The target is a WXG100 family type VII secretion target protein from Streptosporangiaceae.

Target sequence: MSHSADHMVPNPRHQLMERTLAELRTRVEALEAALDSPHRQFTGQPVWVGPVARRFAEDLSARRARLRQAAHAMIADLEGELRAVPTKVPSTKIPPSRGGW

Starting minibinder: MDKEELEELREDLQEAREAAEEIKELIKKFQKAMAEILEEEEEEEEEEEEEEEEFKKWAKRLDKFYKAQEEAQKEWAKL

Modelled complex:
């Protein structure tokens, strides 16, 4: 009978969170890059004039800010959870691949 | 705004839409994989509560992101 201290192995929860965080950062950077160009175009120069153009520019800015806020909140939450989860666990905490007979 | 600038804007917004969809799919895959890991762990009472709380946390975060994308898409489609 093995005790919990026989081996320390990588924690699958930590590994999954780590991989997910790396991918999430990459995709959020892509989202931000795609929105940065039109954001600069509408905040730096009058591209259109009139009430339709103004409403679009205001809406673009507001929606961009909301998307960025939600995306960065997910990154921050995952970073915080990753710090709280152990990088290794005893091998007895990993689901038994030999579930008995 | 000329024709080239409008087309570039539409391409950028489409690219942003695609990136947002990829983020949503990533979080859904994360939720599923995490649930499978937590289901297989042996400390059932604590792990069941932790699993349920973890799932609800990410569902809420994903819903907030999804709603932001839906609202943006509705407004950007008016372009």
């Amino acid at each position: 009978m093995s005790h919990s201290a026989d081996h320390m192995v990588p924690n699958p929860r930590h590994q999954l969170m780590e991989r997910t965080l790396a991918e999430l950062r990459t995709r959020v950077e892509a989202l931000e890059a795609a929105l940065d160009s039109p954001h600069r175009q509408f905040t730096g120069q009058p591209v259109w004039v009139g009430p339709v153009a103004r409403r679009f520019a205001e809406d673009l800015s507001a929606r961009r800010a909301r998307l960025r806020q939600a995306a960065h909140a997910m990154i921050a939450d995952l970073e915080g959870e990753l710090r709280a989860v152990p990088t290794k666990v005893p091998s007895t905490k990993i689901p038994p691949s030999r579930g008995g007979w | 705004m000329d024709k080239e600038e409008l087309e570039e804007l539409r391409e950028d917004l489409q690219e942003a839409r695609e990136a947002a969809e990829e983020i949503k799919e990533l979080i859904k895959k994360f939720q599923k994989a995490m649930a499978e890991i937590l289901e297989e762990e042996e400390e059932e009472e604590e792990e069941e509560e932790e699993e349920e709380e973890e799932f609800k946390k990410w569902a809420k975060r994903l819903d907030k992101f999804y709603k932001a994308q839906e609202e943006a898409q509705k407004e950007w489609a008016k372009l």

All structures and binding effects below are computational predictions, and none was measured in an experiment.

## Design 1: L38G and R61Y

The binder receives L38G in its first helix and R61Y in its second. The predicted effect is strongly negative, with no reliable model of the complex. In the starting design, Leu38 rests against target Arg13, while Arg61 forms salt bridges with target Asp77 and Glu81. Glycine has no side chain to pack and tyrosine lacks the positive charge, so either could be responsible.

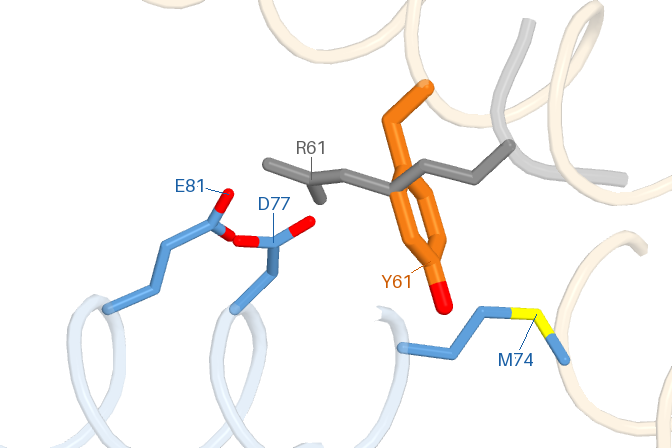
R61Y overlaid on the earlier pose near target Met74, Asp77 and Glu81, with the old side chain gray, the new one orange and target residues blue. The close-ups each come from a single predicted structure, whose polar contacts are dashed; the text counts only contacts that most of the models share.

## Design 2: E15I and I23Y

With E15I and I23Y in the first helix, the design is expected to be a much weaker binder than the start. Glu15 only grazes target Ala34, but Ile23 nestles among target Leu24, Arg27, Val28 and Leu31. Tyrosine may be too bulky there, although no dependable pose emerges to confirm this.

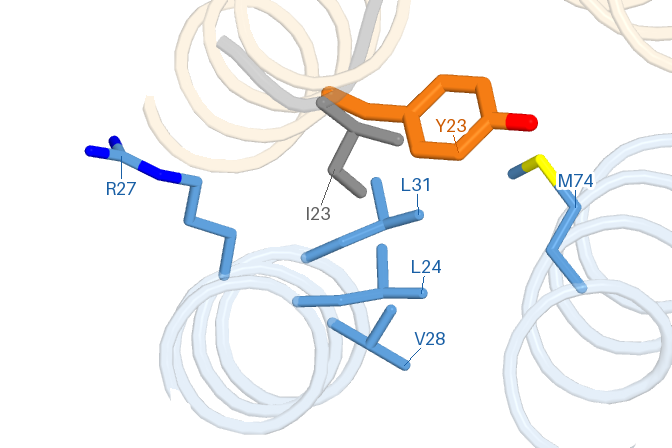
I23Y overlaid on the earlier pose, with target Leu24, Arg27, Val28 and Leu31.

## Design 3: A59S and F65Y

The second-helix pair A59S and F65Y is computed to be highly unfavorable, leaving the binding mode uncertain. Ala59 has no consistent target contact, whereas Phe65 lies against target Leu31, Leu67, Ala70, Ala71 and Met74. Burying a hydroxyl in that nonpolar patch is a plausible cost.

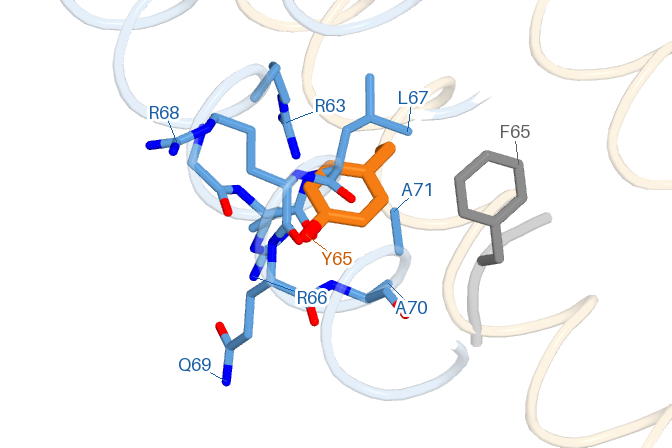
F65Y overlaid on the earlier pose, with target Leu67, Ala70 and Ala71.

## Design 4: L26F and E42S

L26F and E42S together have a large negative predicted effect, and no convincing complex forms. Glu42 sits in the binder's connecting loop without a lasting target contact. Leu26 fits against target Thr20, Glu23 and Leu24, where a rigid ring may lack room.

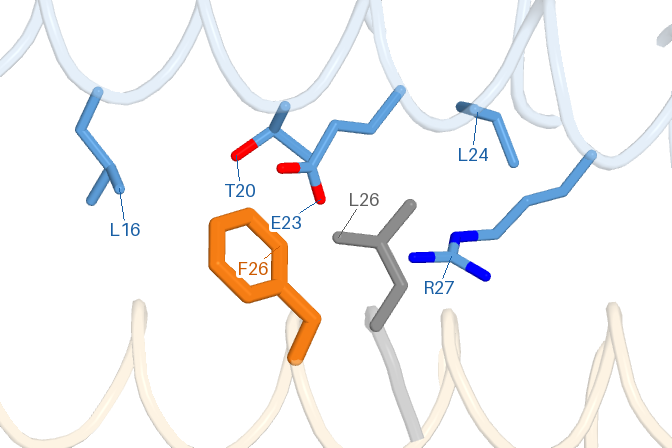
L26F overlaid on the earlier pose, with target Thr20, Glu23 and Leu24.

## Design 5: W58F and L79N

Combining W58F and L79N is expected to give a far weaker binder, whose placement is unresolved. Trp58 covers target Met74 and Leu78, and the terminal Leu79 meets target Trp48 and Phe56. A smaller ring and a polar amide would each offer less hydrophobic surface.

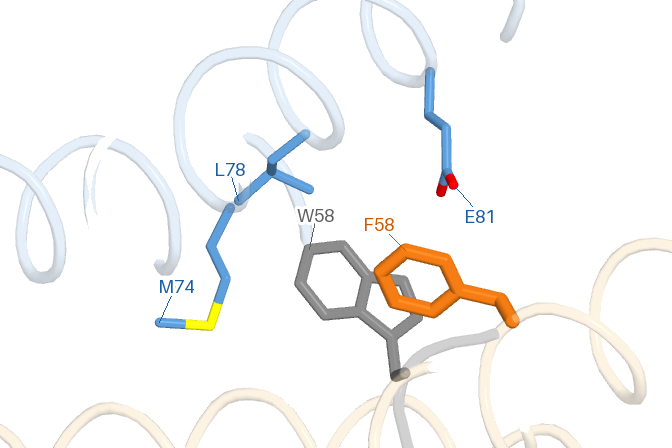
W58F overlaid on the earlier pose, with target Met74, Leu78 and Glu81.

## Design 6: M34W and E71Q

For M34W with E71Q, the predicted effect is sharply negative, and the modelled complex is unreliable. Met34 lies along target Arg13, Leu16 and Met17, where tryptophan could cause crowding. Neutral glutamine also cannot keep the salt bridge from Glu71 to target Arg63.

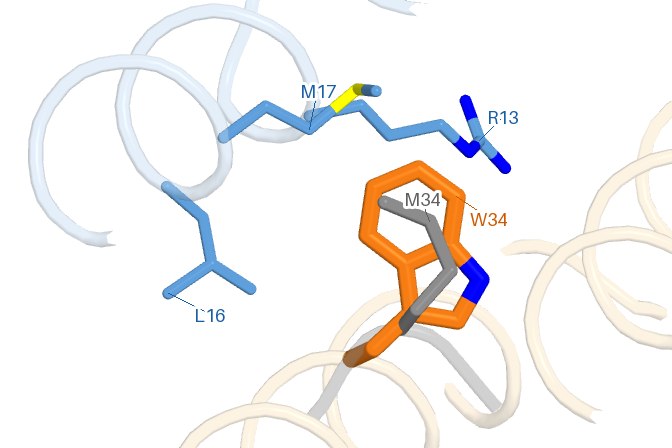
M34W with target Arg13, Leu16 and Met17.

## Design 7: M1S and E54D

M1S and E54D are computed to be very unfavorable, yielding no trustworthy pose. Met1 packs against the target's loop residues Val47 and Trp48, and shares a backbone hydrogen bond with Val47. Serine could keep that bond but little of the packing. Glu54 lies near the like charge of target Glu81, and aspartate remains negative.

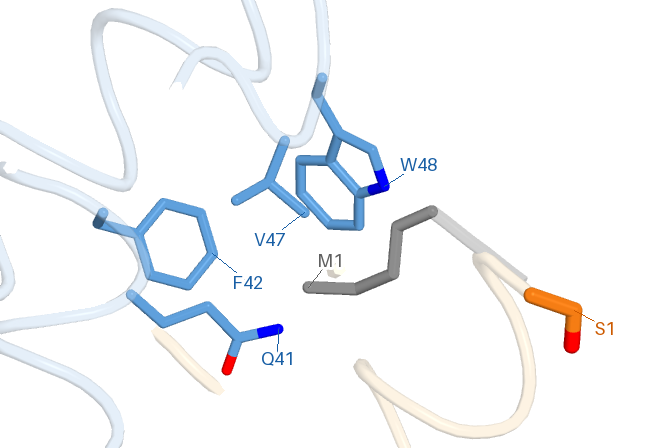
M1S overlaid on the earlier pose, with target Phe42, Val47 and Trp48.

## Design 8: E5S and L9F

The design carrying E5S and L9F is expected to be a much weaker binder and cannot be placed with confidence. Glu5 merely brushes target Val47, while Leu9 tucks against target Pro38, Phe42 and Phe56. Phenylalanine is also hydrophobic, so its size or shape may be the difficulty.

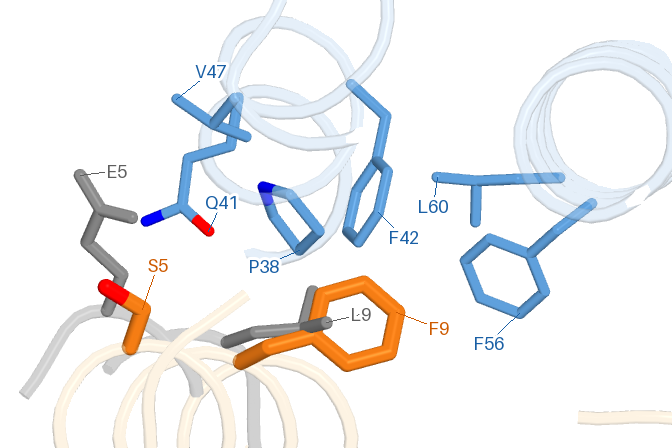
L9F and E5S with target Pro38, Phe42, Val47 and Phe56.

## Design 9: I23A, W76V and L79V

I23A, W76V and L79V have a strongly negative predicted effect, with no credible pose. Each shrinks a packing residue: Ile23 near target Val28, Trp76 against target Leu35, Leu60 and Arg63, and Leu79 beside target Trp48 and Phe56. Gaps at the interface are a likely explanation.

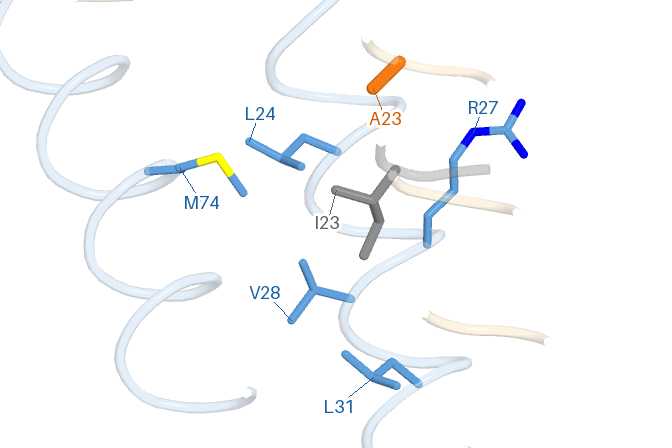
I23A overlaid on the earlier pose, with target Leu24, Arg27, Val28 and Leu31.

## Design 10: A33N, M34L and E51I

The combination of A33N, M34L and E51I is computed to be favorable and becomes the running best. Asn33 touches target Leu16, as alanine did. Leu34 keeps the contact with target Arg13 but loses those with Leu16 and Met17, and position 51 has no stable target contact before or after. These contacts do not explain the gain.

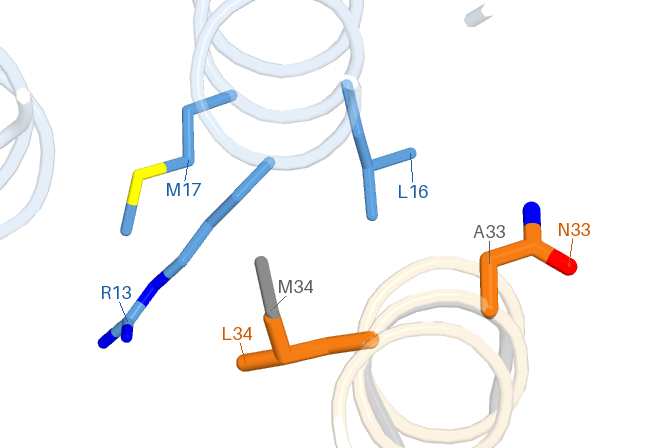
M34L and A33N with target Arg13, Leu16 and Met17.

## Design 11: E15D and E71N

Adding E15D and E71N to the running best is expected to produce a far weaker binder, without a well-defined pose. Glu15 is marginal to the interface, while Glu71 here leans on target Arg63. The shorter, neutral asparagine may lose both reach and attraction to that arginine.

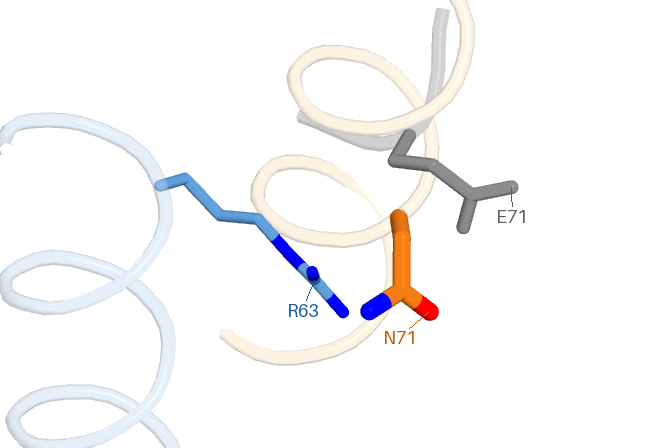
E71N overlaid on the earlier pose, with target Arg63.

## Design 12: F30P, E36D and E71D

The predicted effect of F30P, E36D and E71D is severely negative, and the complex is unresolved. Proline removes the ring that covers target Leu16, Met17 and Thr20, and probably disrupts the binder's first helix. The other changes shorten Glu36, which has no regular target contact, and Glu71, beside target Arg63.

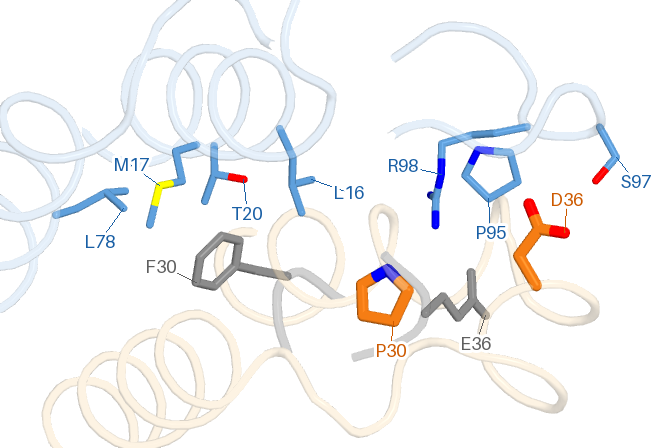
F30P and E36D overlaid on the earlier pose, with target Leu16, Met17 and Thr20.

## Design 13: A16Q and E75F

With A16Q and E75F, the design is expected to be a stronger binder, and it takes over as the running best. Ala16 touched target Leu35, and the longer glutamine also reaches Leu31. Glu75 sat near the like charge of target Asp59; phenylalanine removes that repulsion and packs against Asp59 and target Arg63. Either change could help, and contacts elsewhere along the binder's second helix also shift.

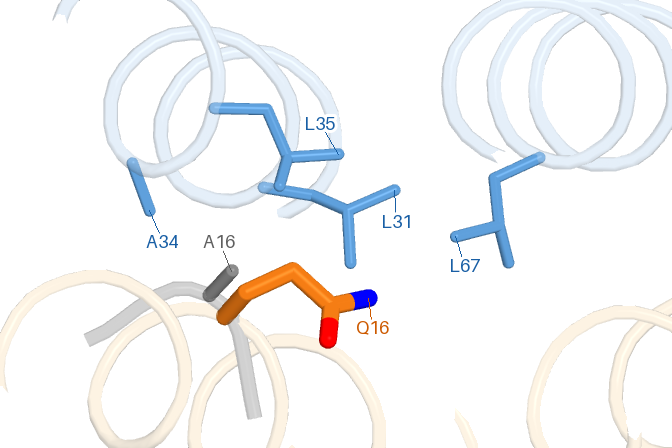
A16Q with target Leu31, Ala34, Leu35 and Leu67.

## Design 14: I37M and A68I

I37M and A68I have a positive predicted effect, and both are carried into the running best. Met37 keeps isoleucine's contacts with target Pro12, Arg13 and Leu16. Ala68 hardly reached the target, whereas Ile68 packs against its Arg66 and Leu67, suggesting that spare room is filled. Among other shifts, binder Trp58 gains a hydrogen bond to target Glu81, while binder Lys57 loses its salt bridge there.

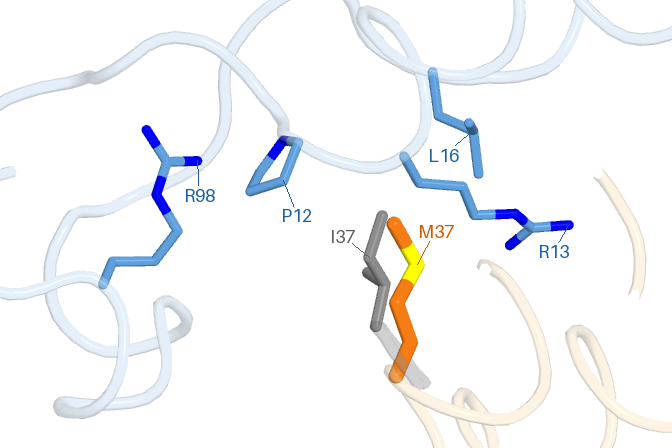
I37M with target Pro12, Arg13 and Leu16.

## Design 15: D12E and E22A

D12E with E22A is computed to be roughly neutral, so the running best stands. Glu12 keeps the contact with target Pro38 and adds a hydrogen bond to target Ser37. Ala22 gives up the salt bridge and packing with target Arg27, though its backbone hydrogen-bonds to that residue and binder Leu26 now touches it. Gains and losses may cancel.

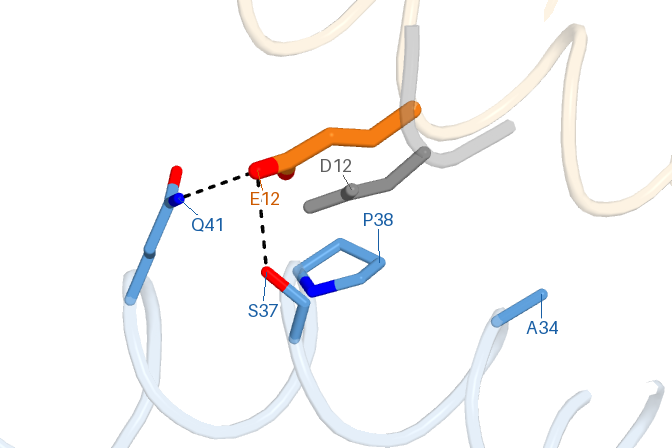
D12E with target Ser37 and Pro38.

## Design 16: L9D and E44I

L9D and E44I are computed to be highly unfavorable, and no reliable pose remains. Glu44, in the binder's loop, has no persistent target contact. Aspartate at position 9 would put a charge against target Pro38, Phe42 and Phe56, probably at a steep cost in lost hydration.

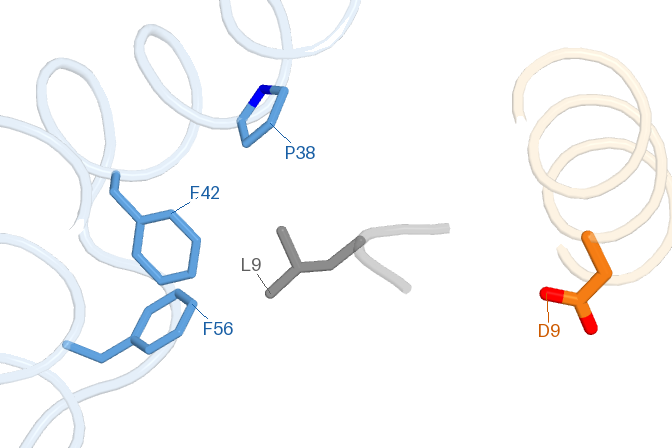
L9D overlaid on the earlier pose, with target Pro38, Phe42 and Phe56.

## Design 17: Q16F, I51Y and E71D

Q16F, I51Y and E71D are expected to make a much weaker binder. Phe16 keeps target Leu31 and Leu35 but trades Ala34 for Leu67. Tyr51 touches target Arg13, as Ile51 does in the running best, and Asp71 moves the salt bridge from target Arg66 to Arg63. Binder Phe65 loses target Ala70 and Ala71, and binder Glu50 loses its bridge to Arg13, so the larger rings may be displacing their neighbors.

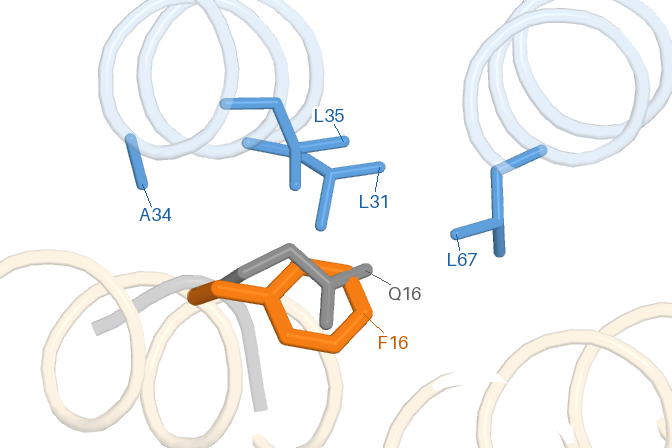
Q16F with target Leu31, Ala34, Leu35 and Leu67.

## Design 18: L26Q and L34H

For L26Q and L34H, the predicted effect is strongly negative, with the binding mode uncertain. Leu26 packs against target Thr20, Glu23 and Leu24, while Leu34 now only skims target Leu16. Both replacements are more polar and may weaken packing against the target or within the binder.

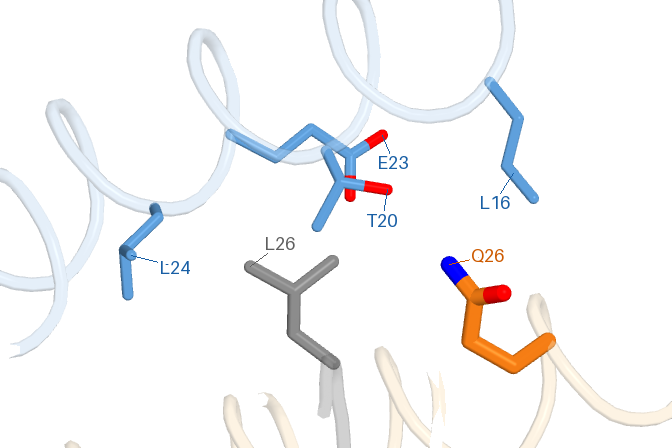
L26Q overlaid on the earlier pose, with target Thr20, Glu23 and Leu24.

## What the predictions favor

Design 14 is the best overall, carrying A16Q, A33N, M34L, I37M, E51I, A68I and E75F. It has a confidently modelled interface and is expected to be a far stronger binder than the start.

Final sequence: MDKEELEELREDLQEQREAAEEIKELIKKFQKNLAEMLEEEEEEEEEEEEIEEEFKKWAKRLDKFYKIQEEAQKFWAKL

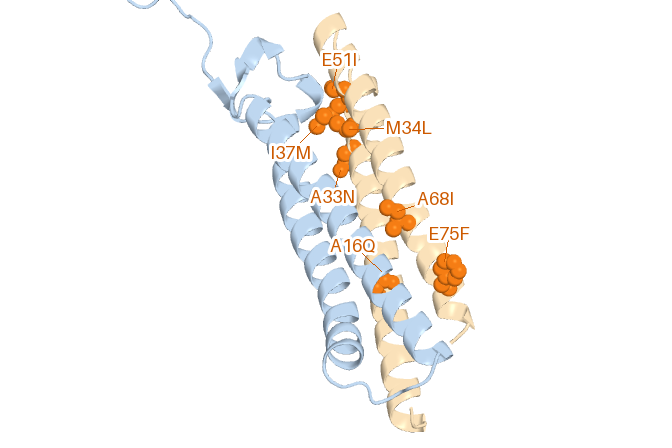
The final complex, with the target pale blue, the binder pale orange and side chains that differ from the start as orange spheres.

Since changes always come in groups, preferences at single positions are inferences. The predictions favor keeping the binder's hydrophobic core of contacts: aliphatic Leu9, Ile23 and Leu26, aromatic Phe30, Trp58, Phe65 and Trp76, and Met1 and Leu79 at the ends. Around it, they favor complementary charges, with binder Arg61 facing target Asp77 and Glu81, and binder Glu50 and Glu71 facing target Arg13 and Arg66.

The predicted gains accompany modest additions: glutamine at binder position 16 against target Leu31 and Leu35, isoleucine at 68 against target Leu67, and a neutral ring at 75 beside target Asp59. The predictions argue against new rings at binder positions 9, 16, 23, 26 and 34, polar groups at 9, 26 and 65, proline within the helix, and shrinking the side chains that already cover the target's nonpolar surface.